The target is a domain of human spectrin beta chain, non-erythrocytic 5 (SPTBN5). The site of interest spans several strands, neighboring loops and part of a helix, mixing hydrophobic side chains with serines and charged residues.

Target sequence: TPTMEGSLEFKQHLLPGGRQPSSSSWDSCRGNLQGSSLSLFLDERMAAEKVASIALLDLTGARCERLRGRHGRKHTFSLRLTSGAEILFAAPSEEQAESWWRALGSTAA

Starting binder, a nanobody: DVQLVESGGGLVQPGGSLRLSCAASGRTFSSYAVGWFRQAPGKEREFIGAISWRGGSTYYAVSEKGRFTISRDNSKNTLYLQMNSLRPEDTAVYYCAAKSGFAWELPTEYDYWGQGTLVTVSS

Here is the predicted structure of the unmutated complex.
Amino acid sequence: TPTMEGSLEFKQHLLPGGRQPSSSSWDSCRGNLQGSSLSLFLDERMAAEKVASIALLDLTGARCERLRGRHGRKHTFSLRLTSGAEILFAAPSEEQAESWWRALGSTAA
Amino acid sequence: DVQLVESGGGLVQPGGSLRLSCAASGRTFSSYAVGWFRQAPGKEREFIGAISWRGGSTYYAVSEKGRFTISRDNSKNTLYLQMNSLRPEDTAVYYCAAKSGFAWELPTEYDYWGQGTLVTVSS
Repeated sequence: TPTMEGSLEFKQHLLPGGRQPSSSSWDSCRGNLQGSSLSLFLDERMAAEKVASIALLDLTGARCERLRGRHGRKHTFSLRLTSGAEILFAAPSEEQAESWWRALGSTAA
Repeated sequence: DVQLVESGGGLVQPGGSLRLSCAASGRTFSSYAVGWFRQAPGKEREFIGAISWRGGSTYYAVSEKGRFTISRDNSKNTLYLQMNSLRPEDTAVYYCAAKSGFAWELPTEYDYWGQGTLVTVSS
């Protein structure tokens, strides 16, 4: 049973090592937080079947911050991994962004 | 799982252009990050660039940013590499590769590889 799941948009802001990508744009996914791992799936069917996640993120040591609407989205938060990678997320509502932020913050150490 | 086959390699004159294709088969191609690498004789495999799931983000090796463009067409399960202003130093076997997770520069992080397509840049 996941700690949290739901629809998200995401954007890779920094690559591992902290390098900026050449270009980046928002994409959609279904997020599934379980234990210290956040899985991103292409859509709800793939998430339900737990098949072919598009990303599996280890949250150990990660930092999660709430953002004011940036990069063309309103309900945003960021996740900085120990690798130096940084992913921006946008939730469908402020309430969901807050819920994600709290869940991710309590998981990250 | 995904299977990858590169095509479009061949002989081209210096200054010329060439577009490589990487055809993918298998489930969920659009859920993989996909990258291009190359290997010249006697050298290590070199990162060229990668493109994210569904094409939303692209990343290039700094040295290759001006001449090469990566794109993908998920409706055709195909990744492309457009190469312009080719030089003899670009002679190599070009590989496409796929991984789950974020795009990264290290070849050891990629789980699926094509067999390669040879590009020769020579008069």

Numbering runs sequentially along each chain, rather than by an antibody convention. All structures and binding effects here are computed, and would have to be confirmed by experiment. Each step modifies the parent sequence, meaning the best design so far.

What happens with Ser52→Met in the binder's CDR2 loop and Ala103→Thr in CDR3? The pair is predicted to improve binding and is kept. The starting nanobody has no reliable placement on the target, whereas this one does. Met52 grazes target Phe10 and Ile54, and Thr103 brushes target Gln12, Leu15 and Pro16, though such light contacts hardly explain the gain.

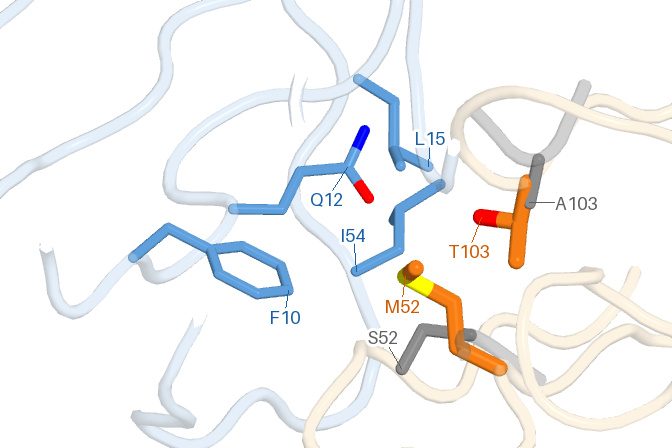
Ala103→Thr and Ser52→Met, with old side chains gray, new ones orange, and target Phe10, Gln12, Leu15 and Ile54 blue. Here and below, any dashes link polar atoms that lie close in one sampled model; the description keeps to bonds found in a majority of the models.

How do Ser31→Ile in CDR1 and Thr103→Ile fare? They are inferior by the score and are dropped. In the parent sequence, Ser31 rests against target Ala52 and hydrogen-bonds to its backbone; the variant cannot be placed with confidence. Isoleucine's lack of a hydroxyl may be responsible, but either replacement could contribute.

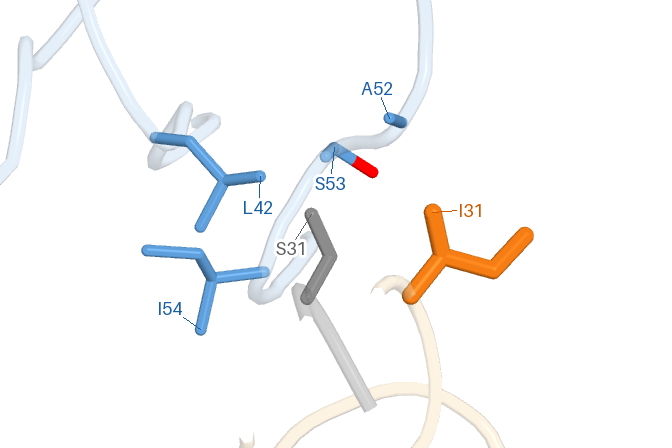
Ser31→Ile beside target Leu42, Ala52, Ser53 and Ile54.

What about three aromatics, Ser31→Phe, Met52→Tyr and Thr58→Tyr? They are predicted to weaken binding greatly, so the parent sequence stands. Again, no dependable binding arrangement emerges. Thr58 had paired its backbone with target Ser22 and Ser23 and made a further hydrogen bond to Ser23. Large rings may fit poorly where it and Ser31 made close polar contacts.

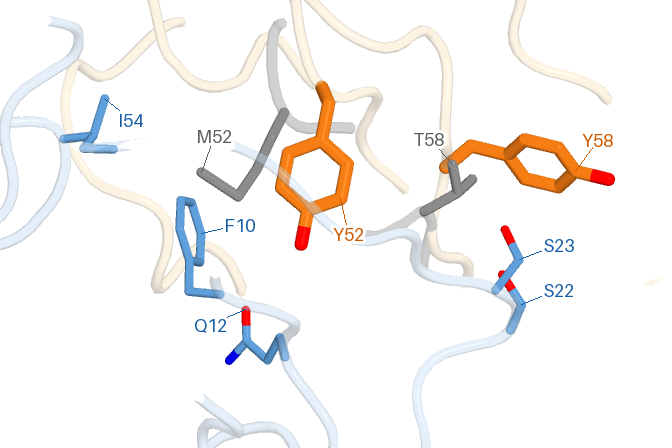
Thr58→Tyr and Met52→Tyr with target Phe10, Gln12, Ser22, Ser23 and Ile54.

Where do Val34→Met, Ser100→Thr and the reversal Met52→Ser lead? The result is superior by the score and becomes the parent sequence. Ser100 had hydrogen-bonded to the backbone of target Ser53; Thr100, with its extra methyl, lies against target Ile54. Met34 and Ser52 make no lasting contact. Elsewhere, binder Trp53 settles onto target Phe10 and Ile54, and the Gly56 backbone bonds to target Ser25, while CDR1 loses contacts with target Glu49 and Ala52. Better hydrophobic packing plausibly outweighs those losses.

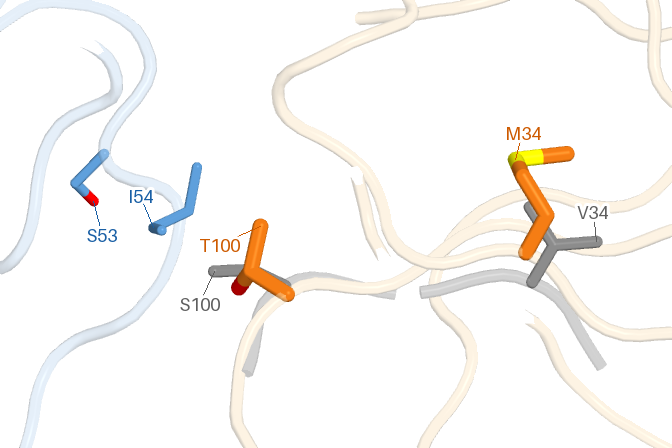
Ser100→Thr and Val34→Met, shown with target Ser53 and Ile54.

What do Ala50→Gly and Gly101→Asp do? Together they are predicted to impair binding and are set aside. Gly101 shares a backbone hydrogen bond with target Ile54, which Asp101 only skims, and binder Thr28 also loses contact with target Met46. Position 50 has no steady contact either way, so the likelier cause is a charged side chain where glycine allowed a close approach.

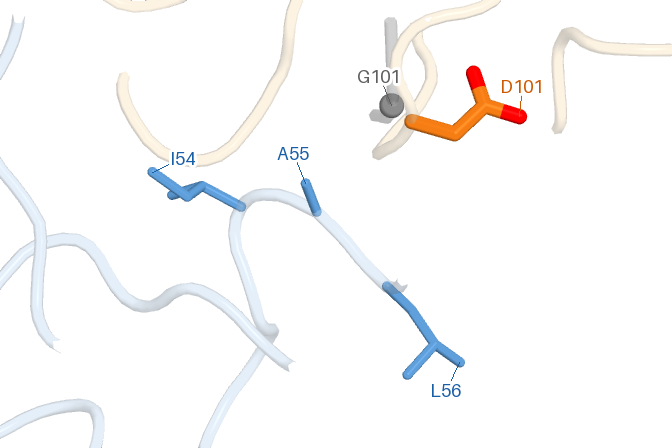
Gly101→Asp near target Ile54, Ala55 and Leu56.

How does the binder respond to Arg27→Phe, Ser30→Arg, Ala50→Gly and Ser57→Thr? This step is predicted to strengthen binding greatly, and all four carry forward. Ser30 only grazed target Leu42; the longer Arg30 lies against it and forms a salt bridge with target Asp43, despite the target's positive Arg45 nearby. Thr57 keeps a hydrogen bond to target Ser24, gives up one to Ser25 and shifts its packing to Pro21. Positions 27 and 50 make no steady contact.

Binder Ser31 also regains its bond to target Ala52, Tyr59 trades packing on target Pro21 for a hydrogen bond to Arg19, and Thr103 presses on target Pro16. No single replacement can take the credit.

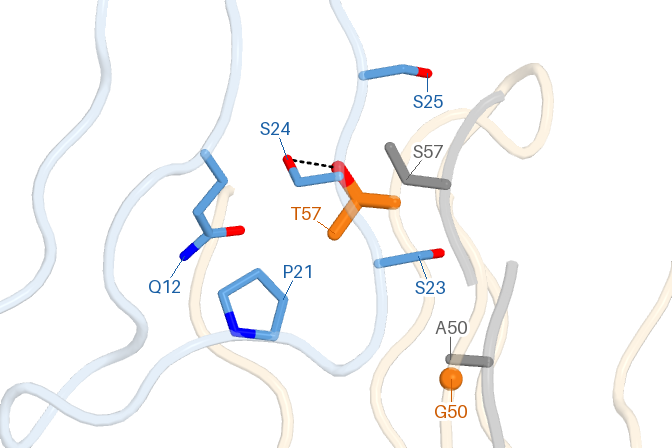
Ser57→Thr and Ala50→Gly with target Gln12, Pro21, Ser23, Ser24 and Ser25.

What follows from Met34→Val and Thr103→Ser? The pair is predicted to be helpful and is retained. Neither residue at position 34 engages the target, and Ser103 touches target Pro16 more lightly than threonine did. The contacts leave this gain unexplained.

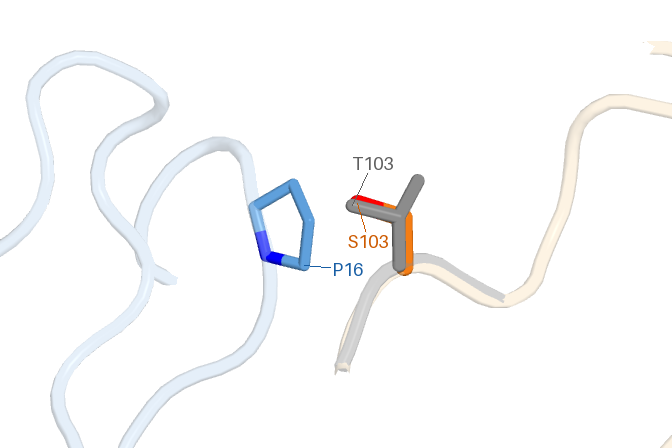
Thr103→Ser next to target Pro16.

What is the effect of Thr28→Ile, Thr108→Ser and Glu109→Asp? Predicted binding is about the same, and the parent sequence stays. Isoleucine sits against target Ala52 as threonine did, while positions 108 and 109 have no stable target partner. Binder Arg30 loses its salt bridge to target Asp43, suggesting that this bridge is dispensable.

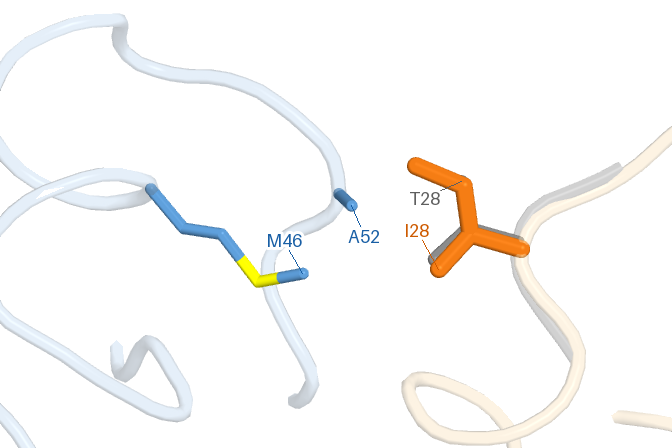
Thr28→Ile with target Met46 and Ala52.

And Thr28→Ile with Thr108→Ser alone? These are predicted to be harmless but offer no clear gain, and are not adopted. Ile28 again meets target Ala52. The Arg30 bridge disappears, as does the bond from binder Tyr59 to target Arg19, without evident cost.

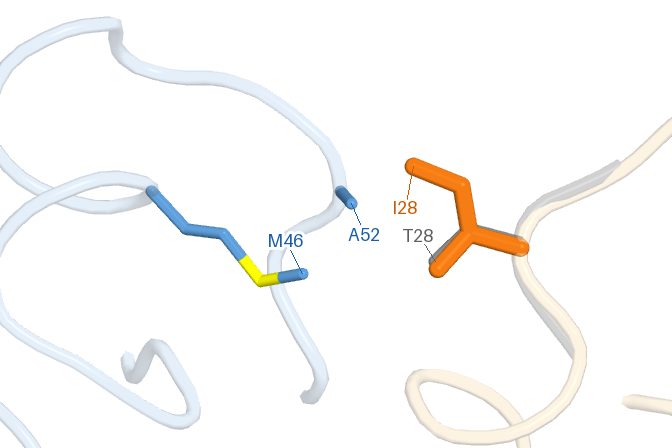
Target Met46 and Ala52 around the Thr28→Ile replacement.

What does Glu64→Val do in the framework? By the score it is roughly level with the parent sequence, which remains in place. Neither side chain holds a contact with the target. Binder Trp104 gains packing against target Leu15, with no apparent benefit.

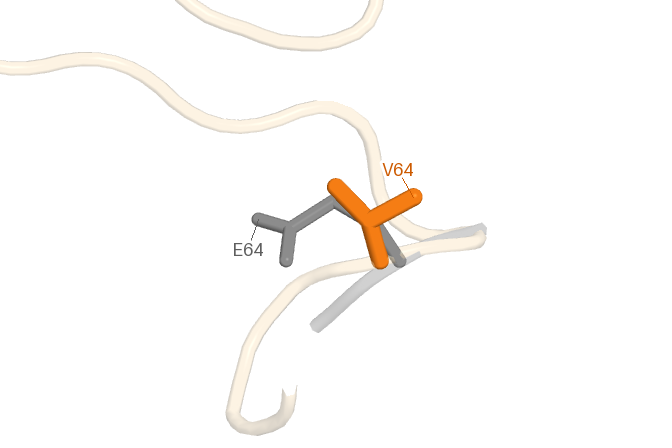
Glu64→Val, with no target residue near enough to draw.

How do Thr28→Ile, Val34→Met and Ser103→Asn compare? They leave predicted binding essentially unchanged and are not kept. Position 28 moves its packing from target Ala52 to Met46, Asn103 fits more closely against target Pro16, and Met34 has no steady partner. Closer contact with Pro16 seems to be no guarantee of improvement.

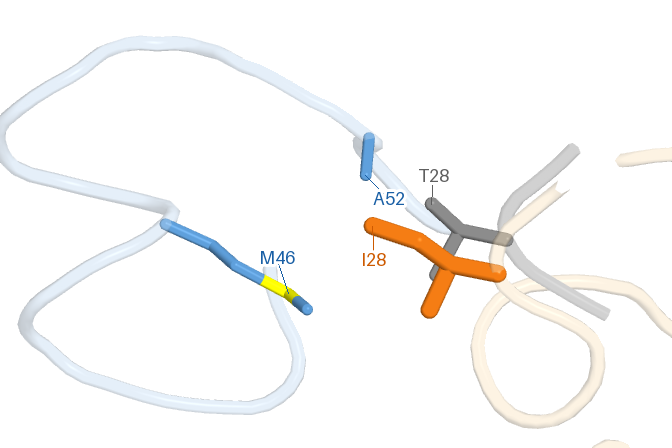
Thr28→Ile alongside target Met46 and Ala52.

What if Thr28→Ile comes with Ser52→Ala and Glu64→Val? The step is predicted to be about neutral, so the parent sequence continues. Ile28 now only brushes target Met46 and Ala52, positions 52 and 64 remain unengaged, and the Arg30 salt bridge is lost. Firm packing at position 28 appears optional.

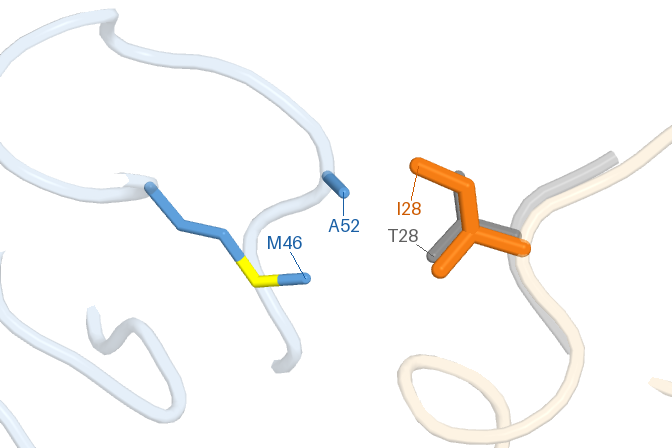
Thr28→Ile, drawn with Met46 and Ala52 of the target.

What comes of Gly56→Lys in CDR2? This replacement is predicted to improve binding and joins the parent sequence. Lysine preserves glycine's backbone hydrogen bonds with target Ser25 and adds packing against target Asp27. Its positive charge may suit that acidic neighbor, although no salt bridge between them is modelled. Binder Trp104 also gains contact with target Leu15, while Thr58 loses a hydrogen bond to target Ser23.

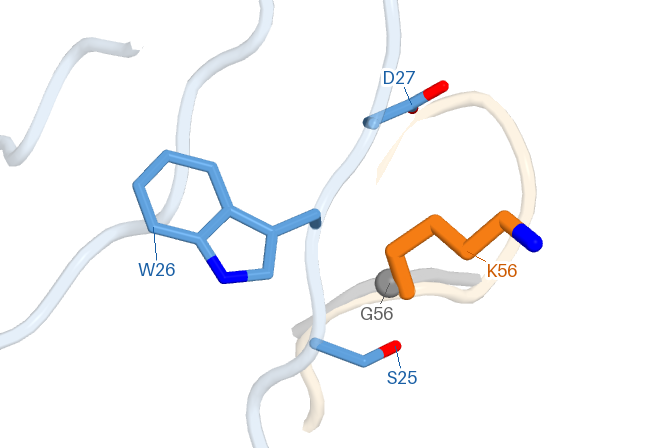
Gly56→Lys beside target Ser25, Trp26 and Asp27.

How do Lys56→Gln, Thr57→Asn and Tyr59→Ile turn out? The combination is predicted to be harmful and is discarded. Gln56 adds a hydrogen bond to target Ser25. Asn57 bonds to the backbone of target Gln12 but leaves Pro21, and Ile59 cannot make tyrosine's bond to target Arg19. Binder Thr58 and Tyr60 gain hydrogen bonds, while Trp104 comes away from target Leu15. The lost charge and tyrosine may outweigh the new bonds, since polar groups must give up water to form them.

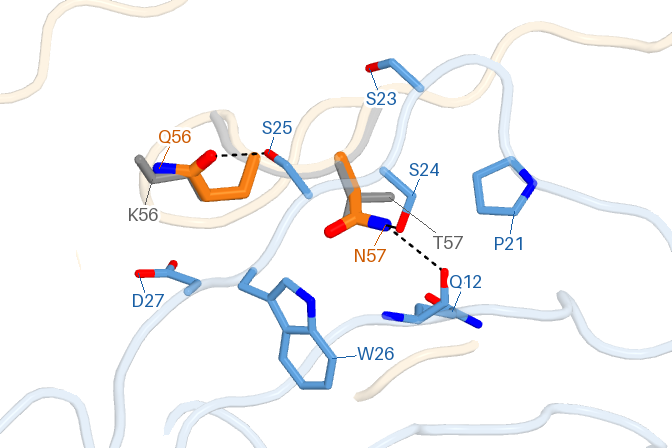
Lys56→Gln and Thr57→Asn with target Gln12, Pro21 and Ser23 through Asp27.

The best design overall is the one produced by the Gly56→Lys step. Far superior to the start by the score, with a confidently modelled interface, it also carries Arg27→Phe, Ser30→Arg, Ala50→Gly, Ser57→Thr, Ser100→Thr and Ala103→Ser.

Final sequence: DVQLVESGGGLVQPGGSLRLSCAASGFTFRSYAVGWFRQAPGKEREFIGGISWRGKTTYYAVSEKGRFTISRDNSKNTLYLQMNSLRPEDTAVYYCAAKTGFSWELPTEYDYWGQGTLVTVSS

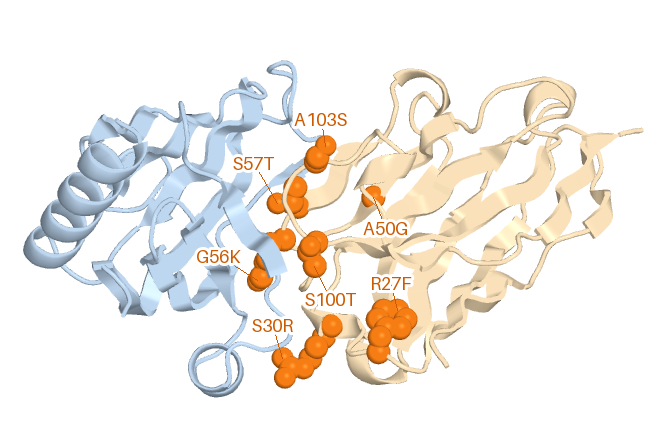
The final complex, with the target pale blue, the binder pale orange and side chains that differ from the start as orange spheres.

Against this target, the predictions favor aromatic cover for the hydrophobic strands. Binder Phe102 meets target Phe10, Leu40, Ala55, Leu57 and Ile87, Trp53 and Thr100 cover target Ile54, and Tyr59 and Trp104 meet target Leu15. They also favor complementary charges, with binder Arg54 and Lys56 by target Asp27, and Glu105 by target Arg19. Trp53, Arg54, Phe102, Trp104 and Glu105 are never varied, so their importance is inferred from contacts alone.

Close polar contacts appear to suit small binder residues: Ser31, Thr57, Thr58 and Gly101. Arg30 belongs to the favored design, though its salt bridge seems optional, and positions 28, 64, 108 and 109 tolerate the replacements tried. Judging from combined replacements, the predictions argue against bulky side chains at 31 and 58, aspartate at 101, and exchanging Lys56, Thr57 and Tyr59 together for glutamine, asparagine and isoleucine.